A binder for this site on a Fido domain-containing protein from Alphaproteobacteria faces a problem of mixed chemistry. The surface, built from helices and adjoining loops, sets greasy leucines and tryptophans beside charged and polar groups, and covering the former risks stripping water from the latter. Here a nanobody was mutated against that surface, each round starting from the best design so far. All structures and binding effects were computed, not measured.

Target sequence: MKPPVWVPLAAVFVIHDRQIARHGGGAGLRDRALLESGCSRPLNLWAYGSPSLEELSAAYAFGIVKAHAFIDGNKRTAFVTAITFLRLNDLVFRPDPVGGVQMMEGLAAGTVSEADFATWLQEGTTPLAS

Starting nanobody: QVQLQESGGGLVQAGGSLRLSCAASGNSFIRGPMGWYRQAPGKEREFVAAILYGGNTRYADSVKGRFTISRDNAKNTVYLQMNSLKPEDTAVYYCASLLYGYWGQGTQVTVSS

In silico complex, binder last:
């Protein structure tokens, strides 16, 4: 059984820094404990069951966006972290950019469930050629 | 920053027991999931066991019922009790902080027939 390759918390901070530099907004972390809790969601899901990689990726997006631990850039950080997780696990997700914004807004607002988000990821994910 | 130090490895006969320890520093370990992995020569690193902050555990099928992961949050330490050891358990065992992506240097476990 091959375990998932996890996104380390330091990588989440690098991702966030890049999103702020590219797209603007206030830098900074409001609550480290909430971010740690959000980033633990995929690990918790994995410990209790047999989730797919896309379900784990959705758990990253959901955990980070709902934690809302950064001053700005939470949705963008959540999405890029989820995509990075897929890439680390040999999956490529190529979103339509407008669709990606809409899905992240829905996830943050609760109009898109974590399960629906996972299904969306699965529909757009392809294996990385080795 | 978290630094992980494994100890307790060694040579043991099949059917024997060993207890591995992983001492960690920093407040992140206390609240984050921890795991044990192993790598035999010429093979990929494989999952052995994980423990969440709240005490819930997960085991690879190959070690379930023989190995027990536990943690002492006050000592910032994770343990792996390995019973009924088999030659197939021979590997370098690594402790990991799964949330932070930190790994120890590994400790060798060798199980002779």
């Amino acid at each position: 059984m091959k375990p998932p390759v996890w996104v380390p918390l330091a990588a989440v901070f690098v991702i966030h820094d890049r999103q702020i530099a590219r797209h603007g907004g206030g830098a900074g972390l409001r609550d480290r404990a909430l971010l740690e809790s959000g980033c633990s969601r995929p690990l918790n899901l994995w410990a209790y069951g047999s989730p797919s990689l896309e379900e784990l990726s959705a758990a990253y997006a959901f955990g980070i966006v709902k934690a809302h631990a950064f001053i700005d850039g939470n949705k963008r950080t959540a999405f890029v972290t989820a995509i990075t997780f897929l890439r680390l696990n040999d999956l490529v997700f190529r979103p339509d950019p407008v669709g990606g914004v809409q899905m992240m807004e829905g996830l943050a607002a609760g109009t898109v469930s974590e399960a629906d988000f996972a299904t969306w990821l699965q529909e757009g994910t392809t294996p990385l050629a080795s | 920053q978290v630094q992980l130090q494994e100890s307790g490895g060694g040579l043991v006969q099949a059917g024997g027991s060993l207890r591995l320890s992983c001492a960690a520093s920093g407040n992140s370990f206390i609240r984050g999931p921890m795991g044990w992995y192993r790598q035999a020569p010429g093979k990929e690193r494989e999952f052995v066991a994980a423990i969440l902050y709240g005490g819930n555990t997960r085991y690879a099928d190959s070690v379930k019922g023989r190995f027990t992961i536990s943690r002492d949050n006050a000592k910032n330490t994770v343990y792996l009790q390995m019973n009924s050891l088999k030659p197939e358990d021979t590997a370098v065992y690594y402790c990991a902080s799964l949330l932070y992506g930190y790994w120890g240097q590994g400790t060798q476990v060798t199980v002779s027939s």

Numbering runs sequentially along each chain, not by an antibody scheme. Residues belong to the nanobody unless marked as the target's.

The first round tried A50R+Y100F, and the predicted call was a large drop in binding. A50 in CDR2 had rested against target W46, while Y100 in CDR3 had packed on target L9 and E36 and hydrogen-bonded to the latter. The variant could not be placed reliably. Arginine may have crowded the tryptophan, and phenylalanine lacks the hydrogen-bonding hydroxyl, so either mutation could have been responsible.

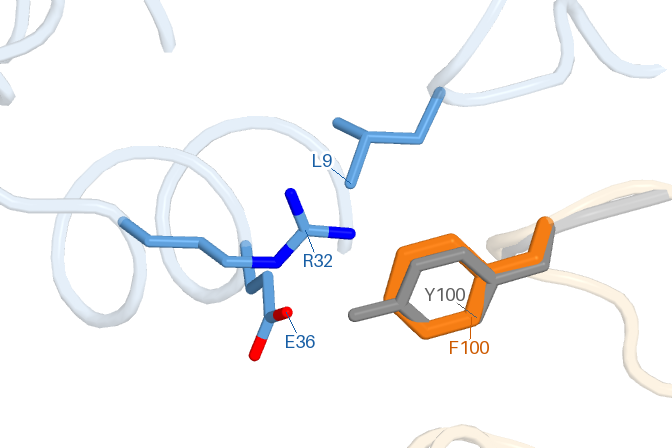
Y100F, overlaid on the earlier pose near target L9, R32 and E36, with the old side chain gray, the new one orange and the target's residues blue. Each close-up shows one of several predicted models, with close polar atoms joined by dashes; the text follows the consensus of the predictions, so the two can differ.

L52H gave predicted affinity on a par with the starting design. In CDR2, leucine had lain against target N44, A47 and Y48. Histidine touched only N44 but hydrogen-bonded to it, so a polar contact apparently made up for the lost packing. Leucine was retained.

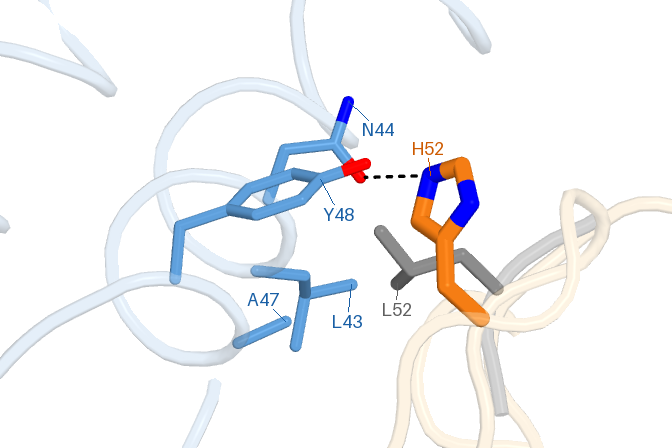
L52H beside target L43, N44, A47 and Y48.

The R58Y+Y100L variant was modelled to associate far less readily, with no dependable binding position. R58 in CDR2 had packed on target W46 and A47 and hydrogen-bonded to the backbone of target W46 and G49. Tyrosine probably could not reproduce those bonds, and leucine at 100 could offer none to target E36.

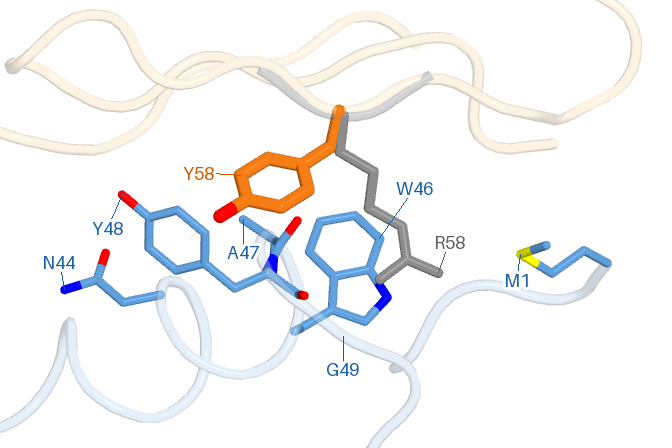
R58Y, overlaid on the earlier pose near target W46, A47 and G49.

Set against the best design so far, S28M+L99F was predicted to be far inferior. S28 in CDR1 had made no lasting contact, whereas L99 in CDR3 had packed on target E36 and C39 and formed a backbone-to-backbone hydrogen bond with target L9. No convincing complex emerged. A bulky ring might have pushed those backbones apart, though the methionine could not be cleared.

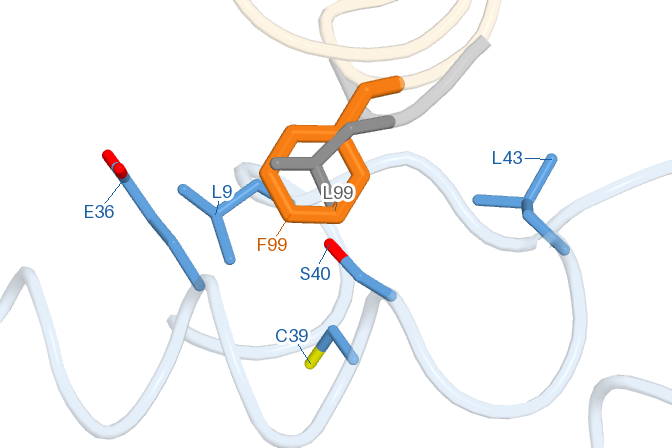
L99F among target L9, E36, C39, S40 and L43.

According to the model, P33F+G101S lowered affinity. P33 in CDR1 had sat on target L43, and G101 in CDR3 had just grazed target P8. Both replacements added bulk near the target, a possible reason why the variant's placement was uncertain.

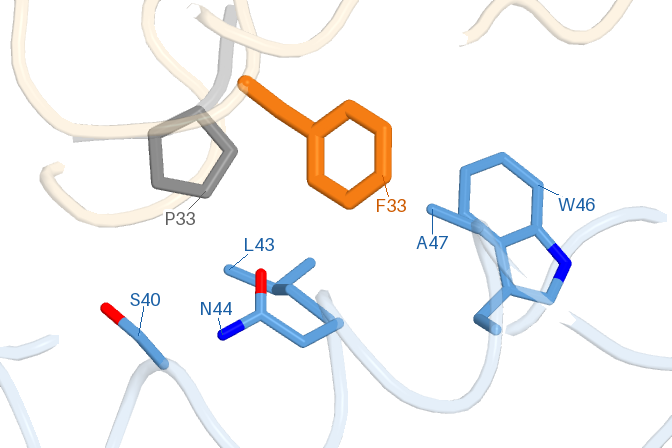
P33F near target S40, L43, N44, W46 and A47.

P33A seemed to help predicted binding, and it became the best design so far. Alanine only brushed target L43, where proline had packed, and L52 lost its contact with target Y48. These contacts did not explain the gain. Removing proline's ring may have let the backbone settle more comfortably.

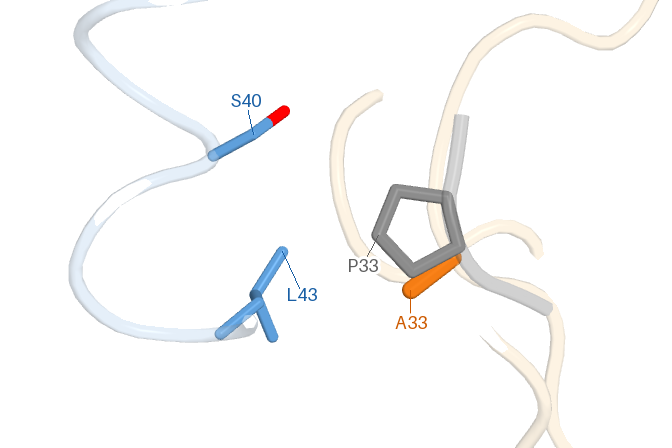
P33A beside target S40 and L43.

Next came L52F+L98F on the P33A background, and the predicted call was reduced binding. L52 had by now lain on target L43, N44 and A47, and phenylalanine exchanged N44 for target W46. In CDR3, F98 kept the leucine's contacts with target W6 and L43 and also reached W46. Meanwhile, the hydrogen bond from N56 moved from target Y48 to the backbone of target A47. The rings may have shifted the fit, a reminder that touching more residues need not mean fitting better.

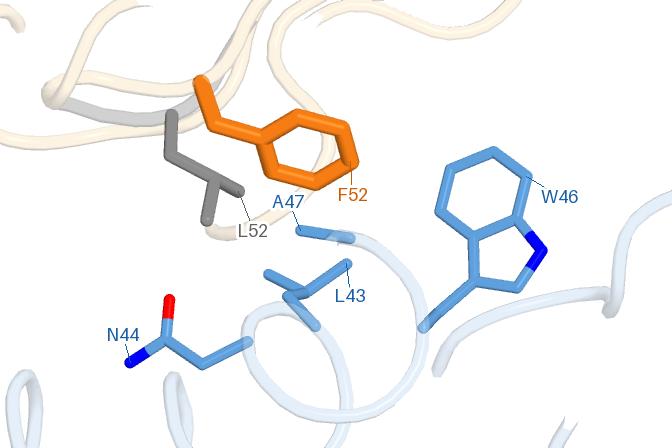
L52F near target L43, N44, W46 and A47.

N56L+L99N brought a large loss of predicted affinity and left the binding geometry unresolved. N56 in CDR2 had packed against target Y48 and hydrogen-bonded to it, a bond leucine cannot make. Asparagine at 99 put a polar amide where leucine had covered target E36 and C39, plausibly weakening the packing around the backbone bond to target L9.

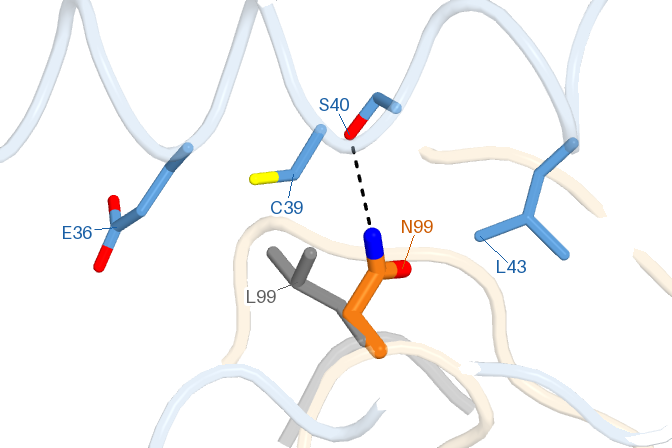
L99N beside target E36, C39, S40 and L43.

The N56E+L98S variant was expected to associate much less readily than the best design so far, and it found no trustworthy position. Glutamate introduced a charge where N56 had met target Y48. Serine removed most of the hydrocarbon with which L98 had bridged target W6 and L43. The pairing left their separate costs unknown.

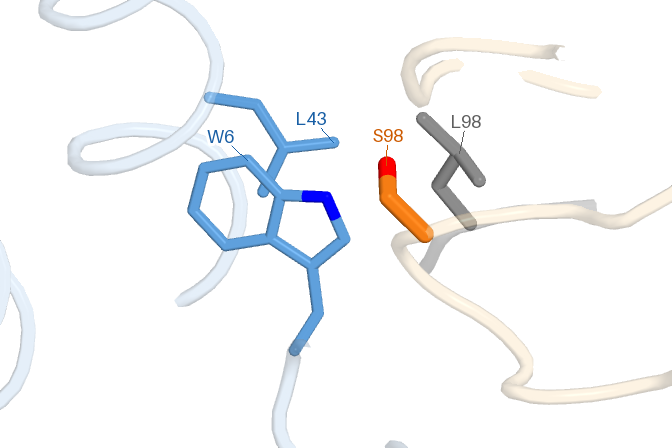
L98S near target W6 and L43.

L98V alone was judged far inferior in modelled binding, again without a reliable complex. Valine is hydrophobic too, but it is shorter than leucine and branches next to the backbone. Spanning target W6 and L43 therefore seemed to require reach and shape as well as greasiness.

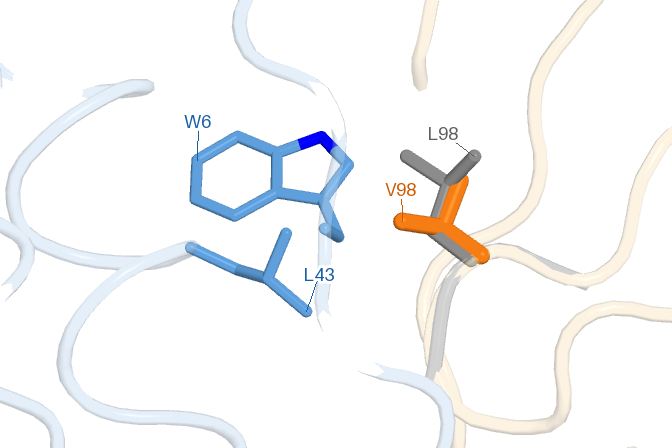
L98V near target W6 and L43.

By the model's estimate, L52I+L99R sharply lowered affinity, and the docking was uncertain. Isoleucine changed the branching of the side chain lying on target L43, N44 and A47. Arginine at 99 might have been expected to pair with target E36, but it may have been too long and polar for the leucine's place against target C39. Neither effect was isolated.

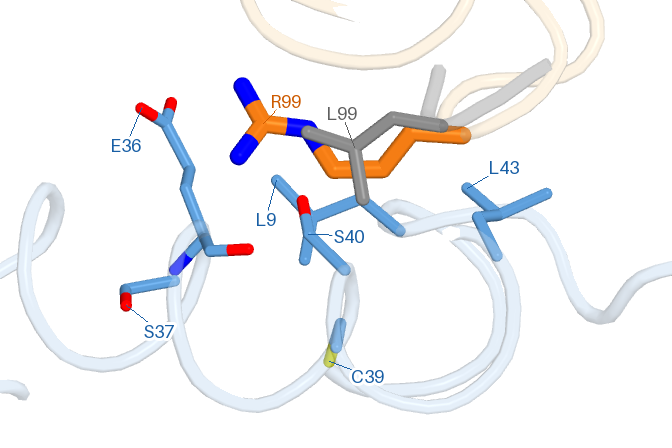
L99R, overlaid on the earlier pose near target L9, E36, C39 and L43.

R58T appeared to hurt predicted binding badly, leaving no well-defined complex. Arginine had lain along target W46 and hydrogen-bonded to the backbone of target W46 and G49. Threonine can donate a hydrogen bond, but it was probably too short to reach those partners.

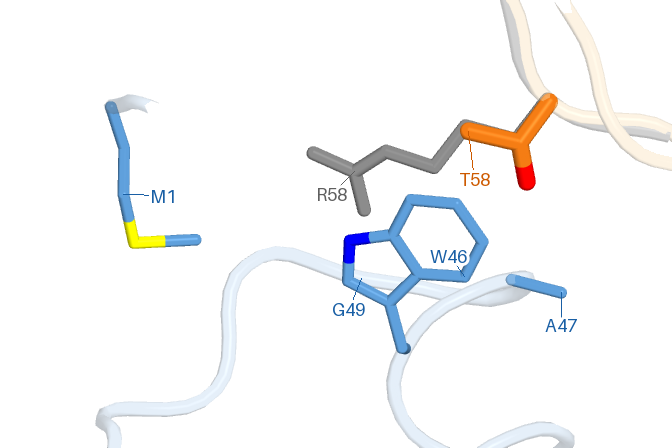
R58T, overlaid on the earlier pose near target W46, A47 and G49.

For R58E, the predicted call was a steep fall in binding, with the nanobody's position in doubt. Glutamate is longer than threonine, but its carboxylate cannot normally donate hydrogen bonds. The target's backbone partners at W46 and G49 were presumably carbonyl oxygens, which suit a positive donor and would repel an acid.

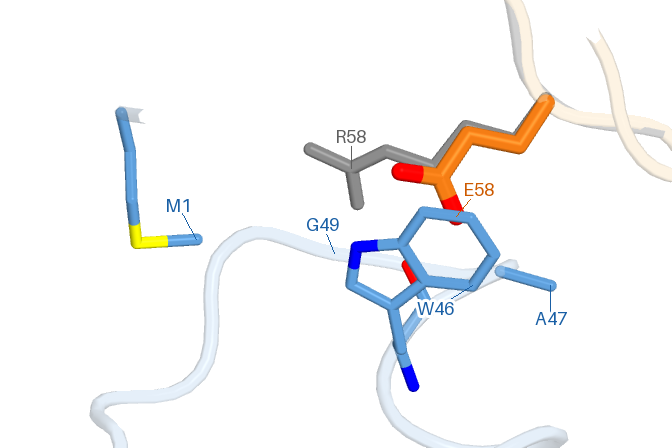
R58E, overlaid on the earlier pose near target W46, A47 and G49.

L52T+N56T produced a predicted affinity gain and was carried forward with P33A. T52 kept target N44 but gave up the leucine's contacts with target L43 and A47. T56 packed on target A47 in place of the asparagine's packing and hydrogen bond with target Y48. Two compact side chains may have let CDR2 sit more easily against the helix, although neither could be credited alone. The bond to Y48 was evidently dispensable in this combination.

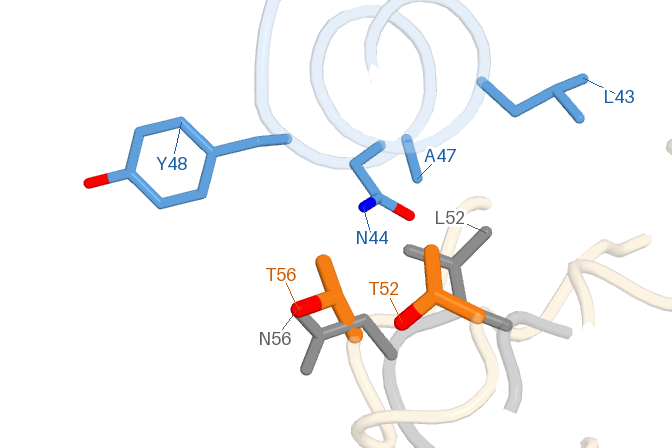
L52T and N56T beside target L43, N44, A47 and Y48.

The I30L+R58K variant was modelled to associate more readily than the best design so far, and it took that design's place. Position 30 in CDR1 made no persistent contact before or after. Lysine preserved arginine's hydrogen bonds to the backbone of target W46 and G49, along with its packing on target W46 and A47. Like arginine, and unlike tyrosine, threonine or glutamate, it carries a positive donor on a long flexible chain, which probably explained why it was accepted. The unchanged contacts did not reveal the source of the gain.

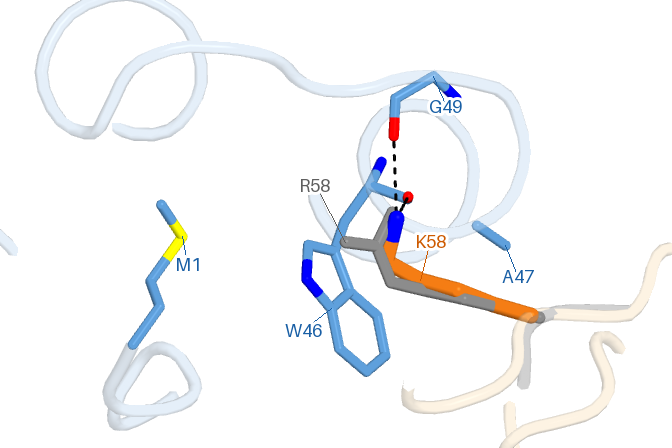
R58K near target W46, A47 and G49.

The best design overall was I30L+P33A+L52T+N56T+R58K, predicted to bind far better than the starting nanobody. Its interface was modelled with confidence and included a salt bridge from the unmutated R31 to target E36. In this complex, A33 packed on target L43 and T56 reached target Y48 as well as A47.

Final nanobody: QVQLQESGGGLVQAGGSLRLSCAASGNSFLRGAMGWYRQAPGKEREFVAAITYGGTTKYADSVKGRFTISRDNAKNTVYLQMNSLKPEDTAVYYCASLLYGYWGQGTQVTVSS

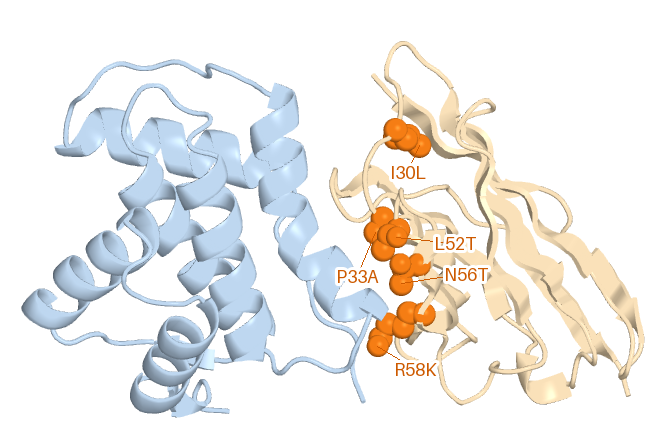
The whole final complex, with the target pale blue, the nanobody pale orange and the side chains that differ from the start as orange spheres.

For this target, the predictions favored a long, positively charged donor at 58, lying along target W46 and reaching the backbone there and at G49. They also favored leucine at 98 to span target W6 and L43. The clearest things to avoid, each tested alone, were a short or acidic residue at 58 and valine at 98.

L99 and Y100 held the patch around target L9, E36 and C39 through packing, a backbone hydrogen bond and a bond to the glutamate. Every variant that altered either was predicted to bind far worse, though always with a second mutation present. Framework Y37 and F47 covered target P3, and F47 and A50 lay against target W46; only A50 was varied, and never alone.

The room for predicted improvement lay mainly in compact side chains facing target L43 to Y48: alanine at 33, and threonines at 52 and 56 together. Variants carrying phenylalanine at 33, 52, 98 or 99 all fared worse, albeit in pairs. The predictions thus favored keeping the CDR3 contacts and the positive charge at 58 while trimming bulk along the helix.